Engineer: The target is Toxin Res from Yersinia enterocolitica serotype O:8 / biotype 1B.

Target sequence: MMLYRIVMRRYLASTWTGYGAETYGGRWNHKGHAAIYLASSVSLAMLETLVHIQDSSTLSEFELFQIEIEDSNIMLLQPQDWPTNWRSDPAPATTMDIGTEWLESESSLGLLVPSTLVPTENNLLLNPRHKSFQTCLSSVQPLSFAFDPRLK

Starting minibinder sequence: GREMKRQIIVFAIRAYFQGFYALVRSILDEYGKGNEELKEKLHELLESFMEALYKILQKFDDSDDDSEEYVKEILKQIKEAAKSHTKKAKKLIQ

Analyst: All structures and binding changes here are computed predictions, not measurements.

Engineer: Does the binder substitution Arg25→Gln, in helix 1, leave predicted binding unchanged?

Analyst: No, it goes down. Arg25 sits near the target's Arg129, so removing a positive charge might seem helpful. But the mutant cannot be placed reliably on the target, leaving no contacts to explain the loss. The starting design remains the incumbent.

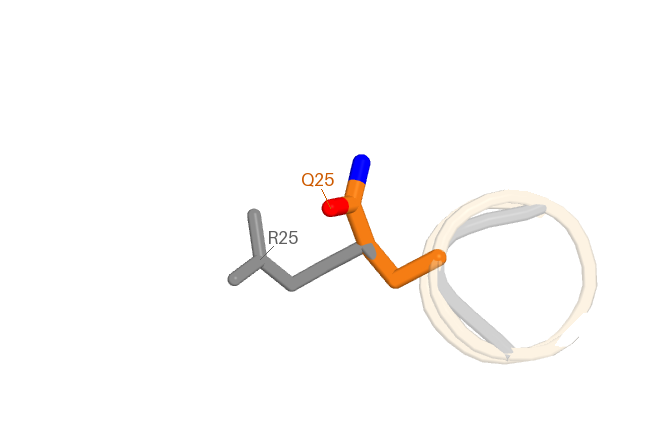
Arg25→Gln, with the old binder overlaid on the new pose, the old side chain gray and the new orange; target residues, otherwise blue, are too distant to appear. Here and below, any dashes link polar atoms that lie close in one sampled model; the text goes by what most predictions agree on, which may be fewer bonds.

Engineer: Is Arg25→Lys predicted to make a stronger binder than the incumbent, or a weaker one?

Analyst: A weaker one, so arginine stays. Lysine keeps the charge, yet its binding pose is also uncertain. Positive charge alone apparently cannot stand in for arginine.

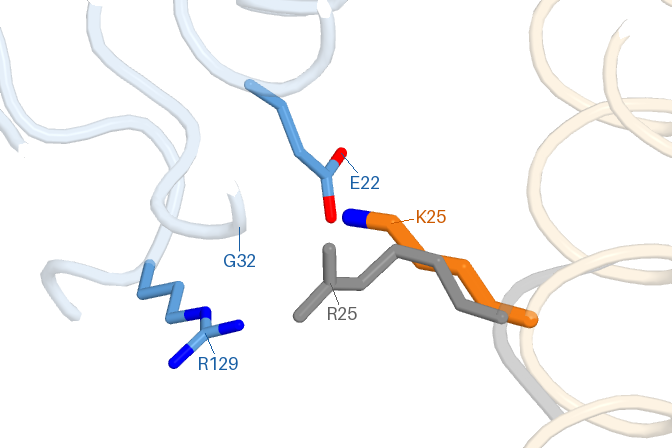
Arg25→Lys, with target residues Glu22, Gly32 and Arg129.

Engineer: Is the Gln7→Asn mutant, in helix 1, a stronger binder?

Analyst: Yes, it is predicted to be stronger, and becomes the incumbent. Gln7 rests against the target's Pro142, while asparagine, one carbon shorter, only grazes it. That lighter contact doesn't explain the gain.

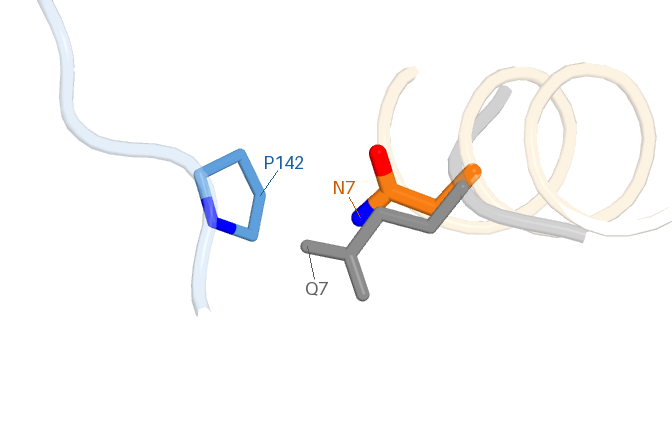
Gln7→Asn, with the target's Pro142.

Engineer: With Asn7 in place, how does Arg25→Lys fare against the incumbent?

Analyst: It fares far worse in the prediction and is dropped. Arginine still lies near the target's Arg129, and lysine again yields no trustworthy pose, so the structural cause is unclear.

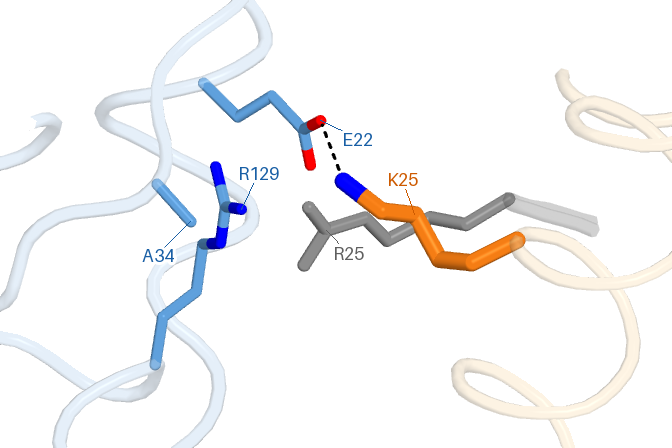
Arg25→Lys in the Asn7 design, with target residues Glu22, Ala34 and Arg129.

Engineer: Does Glu47→Asp, in helix 2, leave binding unchanged?

Analyst: No, predicted binding goes up slightly, and Asp47 is kept. Glutamate both lies against the target's Tyr19 and hydrogen-bonds to it, whereas aspartate keeps only the bond. The binder's Met50 also gains contact with the target's Ser14, so the shorter acid may let its neighbors settle a little better.

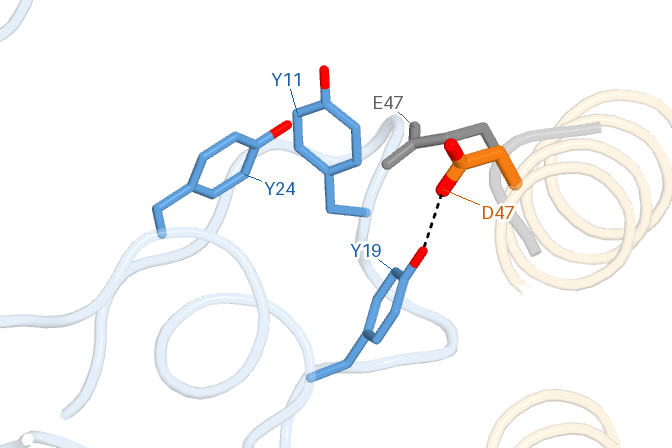
Glu47→Asp, with target residues Tyr11, Tyr19 and Tyr24.

Engineer: Which better describes the helix 1 mutant combining Arg14→Leu and Ala15→Gly: stronger than the incumbent, or weaker?

Analyst: A far stronger binder, as modelled, and both substitutions carry forward. Arg14 touches the target's Trp16, while leucine meets Ala13 and Phe65 as well. Position 15 makes no lasting target contact as either residue. Nearby, the binder's Asn7, Val10 and Phe11 gain contacts with the target's Pro142, Phe65 and Val140, respectively.

A compact hydrophobic side chain plausibly suits this nonpolar patch better than a long, charged one. Glycine could also alter how the helix sits, however, so the credit belongs to the pair.

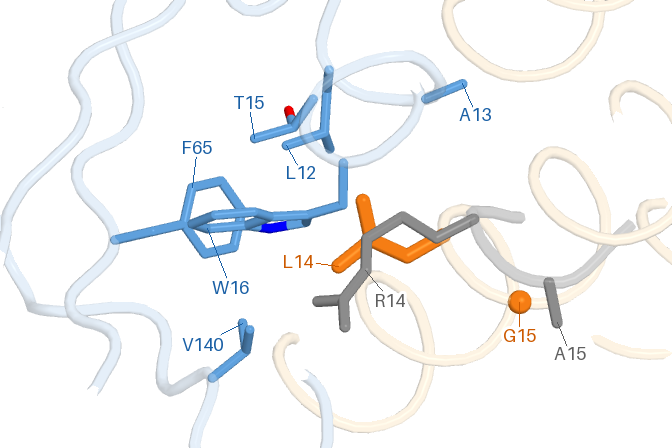
Arg14→Leu and Ala15→Gly, with target residues including Ala13, Trp16, Phe65 and Val140.

Engineer: Is the helix 2 mutant with Met50→Tyr and Glu51→Arg a stronger binder?

Analyst: No, it is expected to bind about as well, and the incumbent stays. Met50 contacts the target's Tyr11, Ser14 and Tyr19, while tyrosine lies against Arg10 and Tyr11. Arg51 replaces a salt bridge to the target's Arg10 with a like charge. A bridge the incumbent makes from Arg25 to the target's Glu22 also disappears. Either these bridges matter little or the tyrosine compensates.

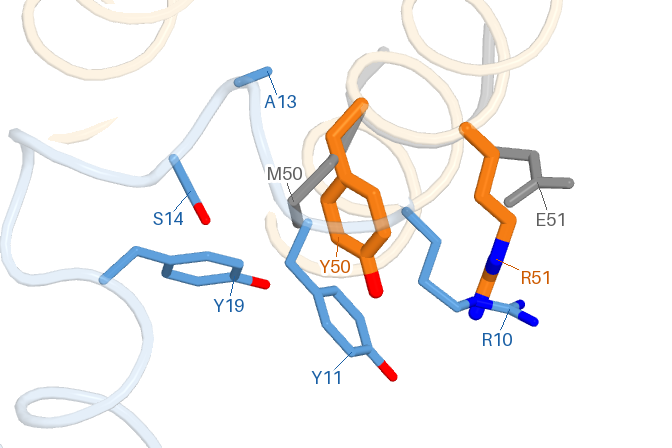
Met50→Tyr and Glu51→Arg, with target residues including Arg10, Tyr11, Ser14 and Tyr19.

Engineer: How does Asn7→Tyr compare with the incumbent?

Analyst: It fares about equally in the model and isn't adopted. Both side chains touch the target's Pro142, and the binder's Gln18 loses its packing against the target's Trp16. Aromatic rings often pair well with proline, but this one brings no net benefit.

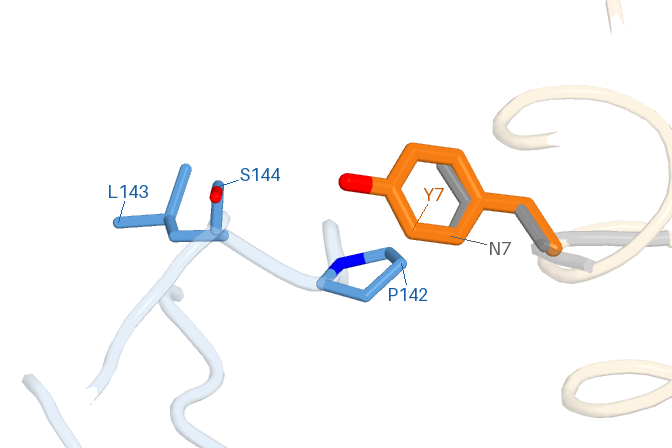
Asn7→Tyr, with target residues Pro142, Leu143 and Ser144.

Engineer: Do Phe17→Ile in helix 1 and Leu57→Trp in helix 2 together leave binding unchanged?

Analyst: No, predicted binding falls sharply, and neither is kept. Phe17 covers the target's Ala13, Ser14 and Thr17, but isoleucine reaches only Ala13. Position 57 trades the target's Arg9 for Leu12. The binder also loses contacts from Leu14, Gln18 and Arg25 to the target's Ala13, Trp16 and Glu22, respectively.

In return, the binder's Asp61 forms a salt bridge with the target's Arg9, and Asp47 leans on the target's Tyr19. Bulky tryptophan or branched isoleucine may shift the helices out of their fit, but their effects can't be separated.

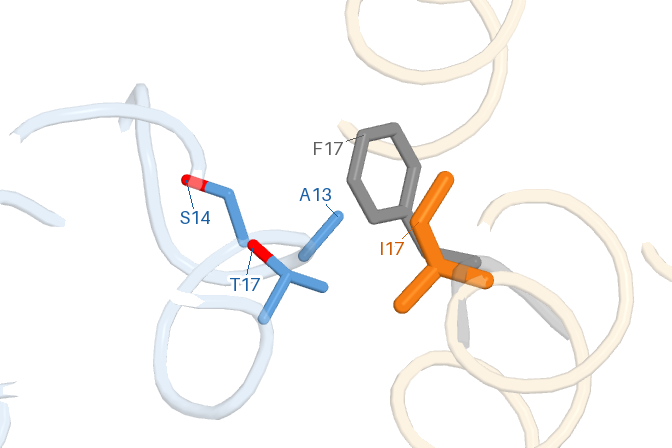
Phe17→Ile, with target residues Ala13, Ser14 and Thr17.

Engineer: Is Met50→Ala stronger than the incumbent, or weaker?

Analyst: Neither; its computed binding is equivalent, and Met50 stays. Alanine gives up the target's Tyr11, Ser14 and Tyr19 and merely brushes Arg10 and Ala13. The binder's Gln18 also stops resting on the target's Trp16. Methionine seems to contribute less than its contacts suggest.

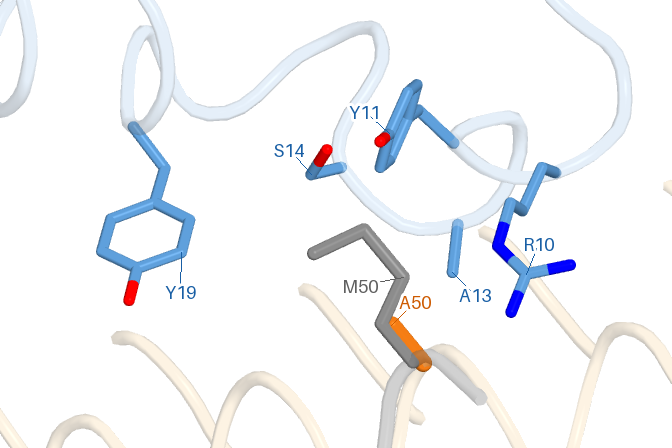
Met50→Ala, with target residues Arg10, Tyr11, Ala13, Ser14 and Tyr19.

Engineer: Does Gln18→Thr in helix 1, together with Glu51→Ser, make a stronger binder?

Analyst: No, it is predicted to bind about as well, so the incumbent stands. Gln18 lies against the target's Trp16 and hydrogen-bonds to its backbone, whereas threonine touches the target's Thr17. Ser51 loses the salt bridge to the target's Arg10 and finds no stable partner. Neither polar link looks essential, perhaps because water competes for such groups.

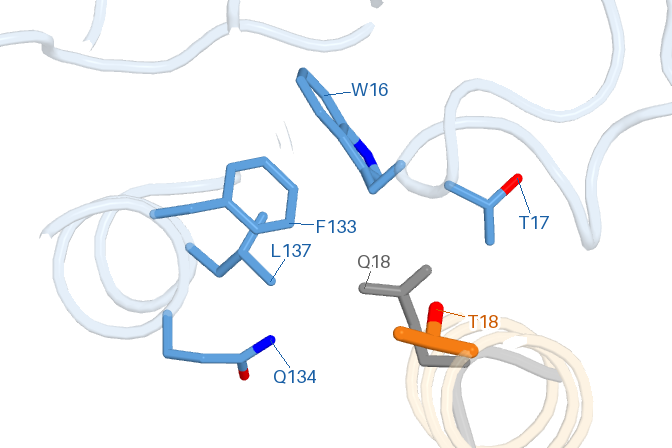
Gln18→Thr, with target residues including Trp16, Thr17 and Phe133.

Engineer: How does Val10→Leu, in helix 1, fare?

Analyst: About equally, by prediction, and valine is retained. Both touch the target's Leu12, but leucine exchanges Phe65 for Pro142, while the binder's Leu14 also reaches Leu12. This looks like an even trade of nonpolar contacts.

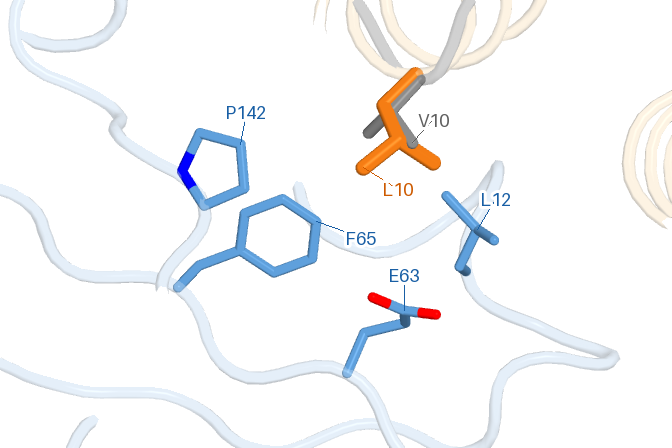
Val10→Leu, with target residues Leu12, Glu63, Phe65 and Pro142.

Engineer: Does Phe17→Met leave binding unchanged?

Analyst: Yes, modelled binding is essentially unchanged, and Phe17 stays. Methionine keeps the target's Ala13 but loses Ser14 and Thr17. The binder's Arg25 trades its bridge with the target's Glu22 for contact with Arg129, and Met50 leaves the target's Tyr11. Isoleucine at 17 has the same reduced reach, so that alone probably doesn't explain the double mutant's large drop.

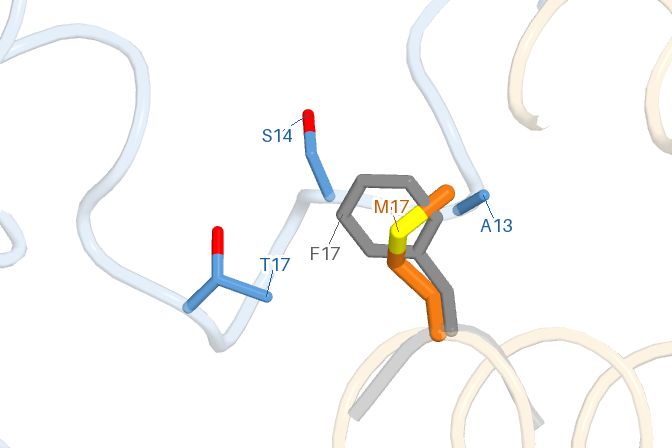
Phe17→Met, with target residues Ala13, Ser14 and Thr17.

Engineer: Which describes Met50→Glu: a stronger binder than the incumbent, or a weaker one?

Analyst: Neither; it is predicted to bind equivalently and isn't kept. On the target, glutamate retains Tyr11, exchanges Tyr19 for Ala13, and hydrogen-bonds to Ser14's backbone and side chain. The binder's Glu51 also gains packing against the target's Arg10. The new bonds may just repay the cost of stripping water from a charge.

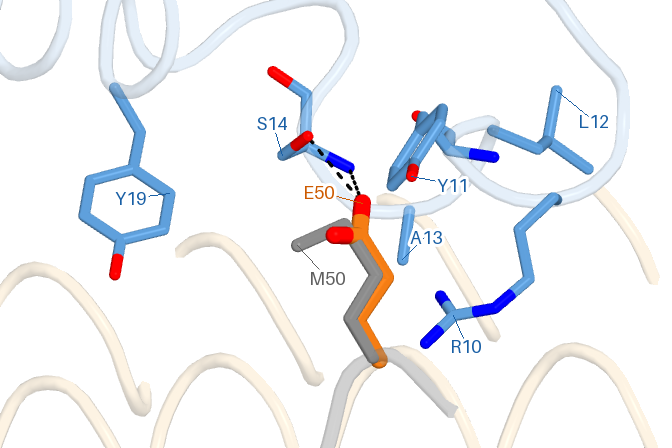
Met50→Glu, with target residues including Tyr11, Ala13, Ser14 and Tyr19.

Engineer: Which design is best overall?

Analyst: The incumbent carrying Gln7→Asn, Arg14→Leu, Ala15→Gly and Glu47→Asp, which is predicted to bind far better than the start.

Final sequence: GREMKRNIIVFAILGYFQGFYALVRSILDEYGKGNEELKEKLHELLDSFMEALYKILQKFDDSDDDSEEYVKEILKQIKEAAKSHTKKAKKLIQ

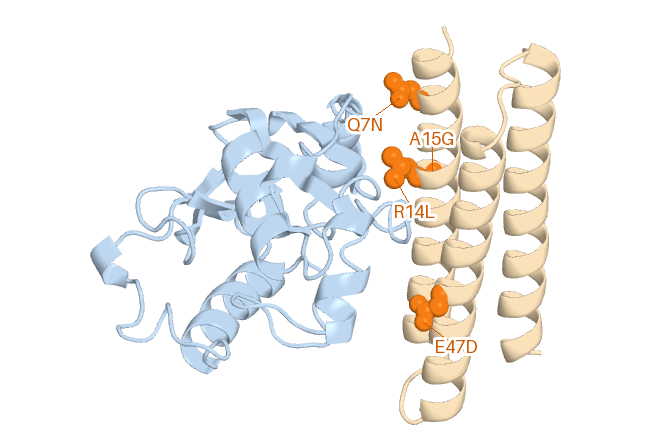
The final complex, with the target pale blue, the binder pale orange and side chains that differ from the start as orange spheres.

Engineer: What does this target want from a binder?

Analyst: The predictions favor a nonpolar face on helix 1, where Val10, Phe11, Ile13, Leu14 and Phe17 cover the target's Leu12, Ala13, Trp16, Phe65, Val140 and Pro142. The large gain comes with Leu14 and Gly15 together. Asparagine is preferred to glutamine at 7, and aspartate slightly to glutamate at 47, where it hydrogen-bonds to the target's Tyr19.

The binder's Tyr21, His43 and Leu46 also surround Tyr19, while Arg6 and Tyr54 bond to the target's Glu63 and Glu61, though no substitution tests them. Binder position 50 accepts varied side chains, 7 tolerates tyrosine, 10 leucine and 17 methionine, and 18 and 51 jointly accept small polar residues, all without gain.

The predictions favor keeping Arg25 over lysine or glutamine, although its salt bridge seems dispensable, and avoiding the combination of Ile17 and Trp57.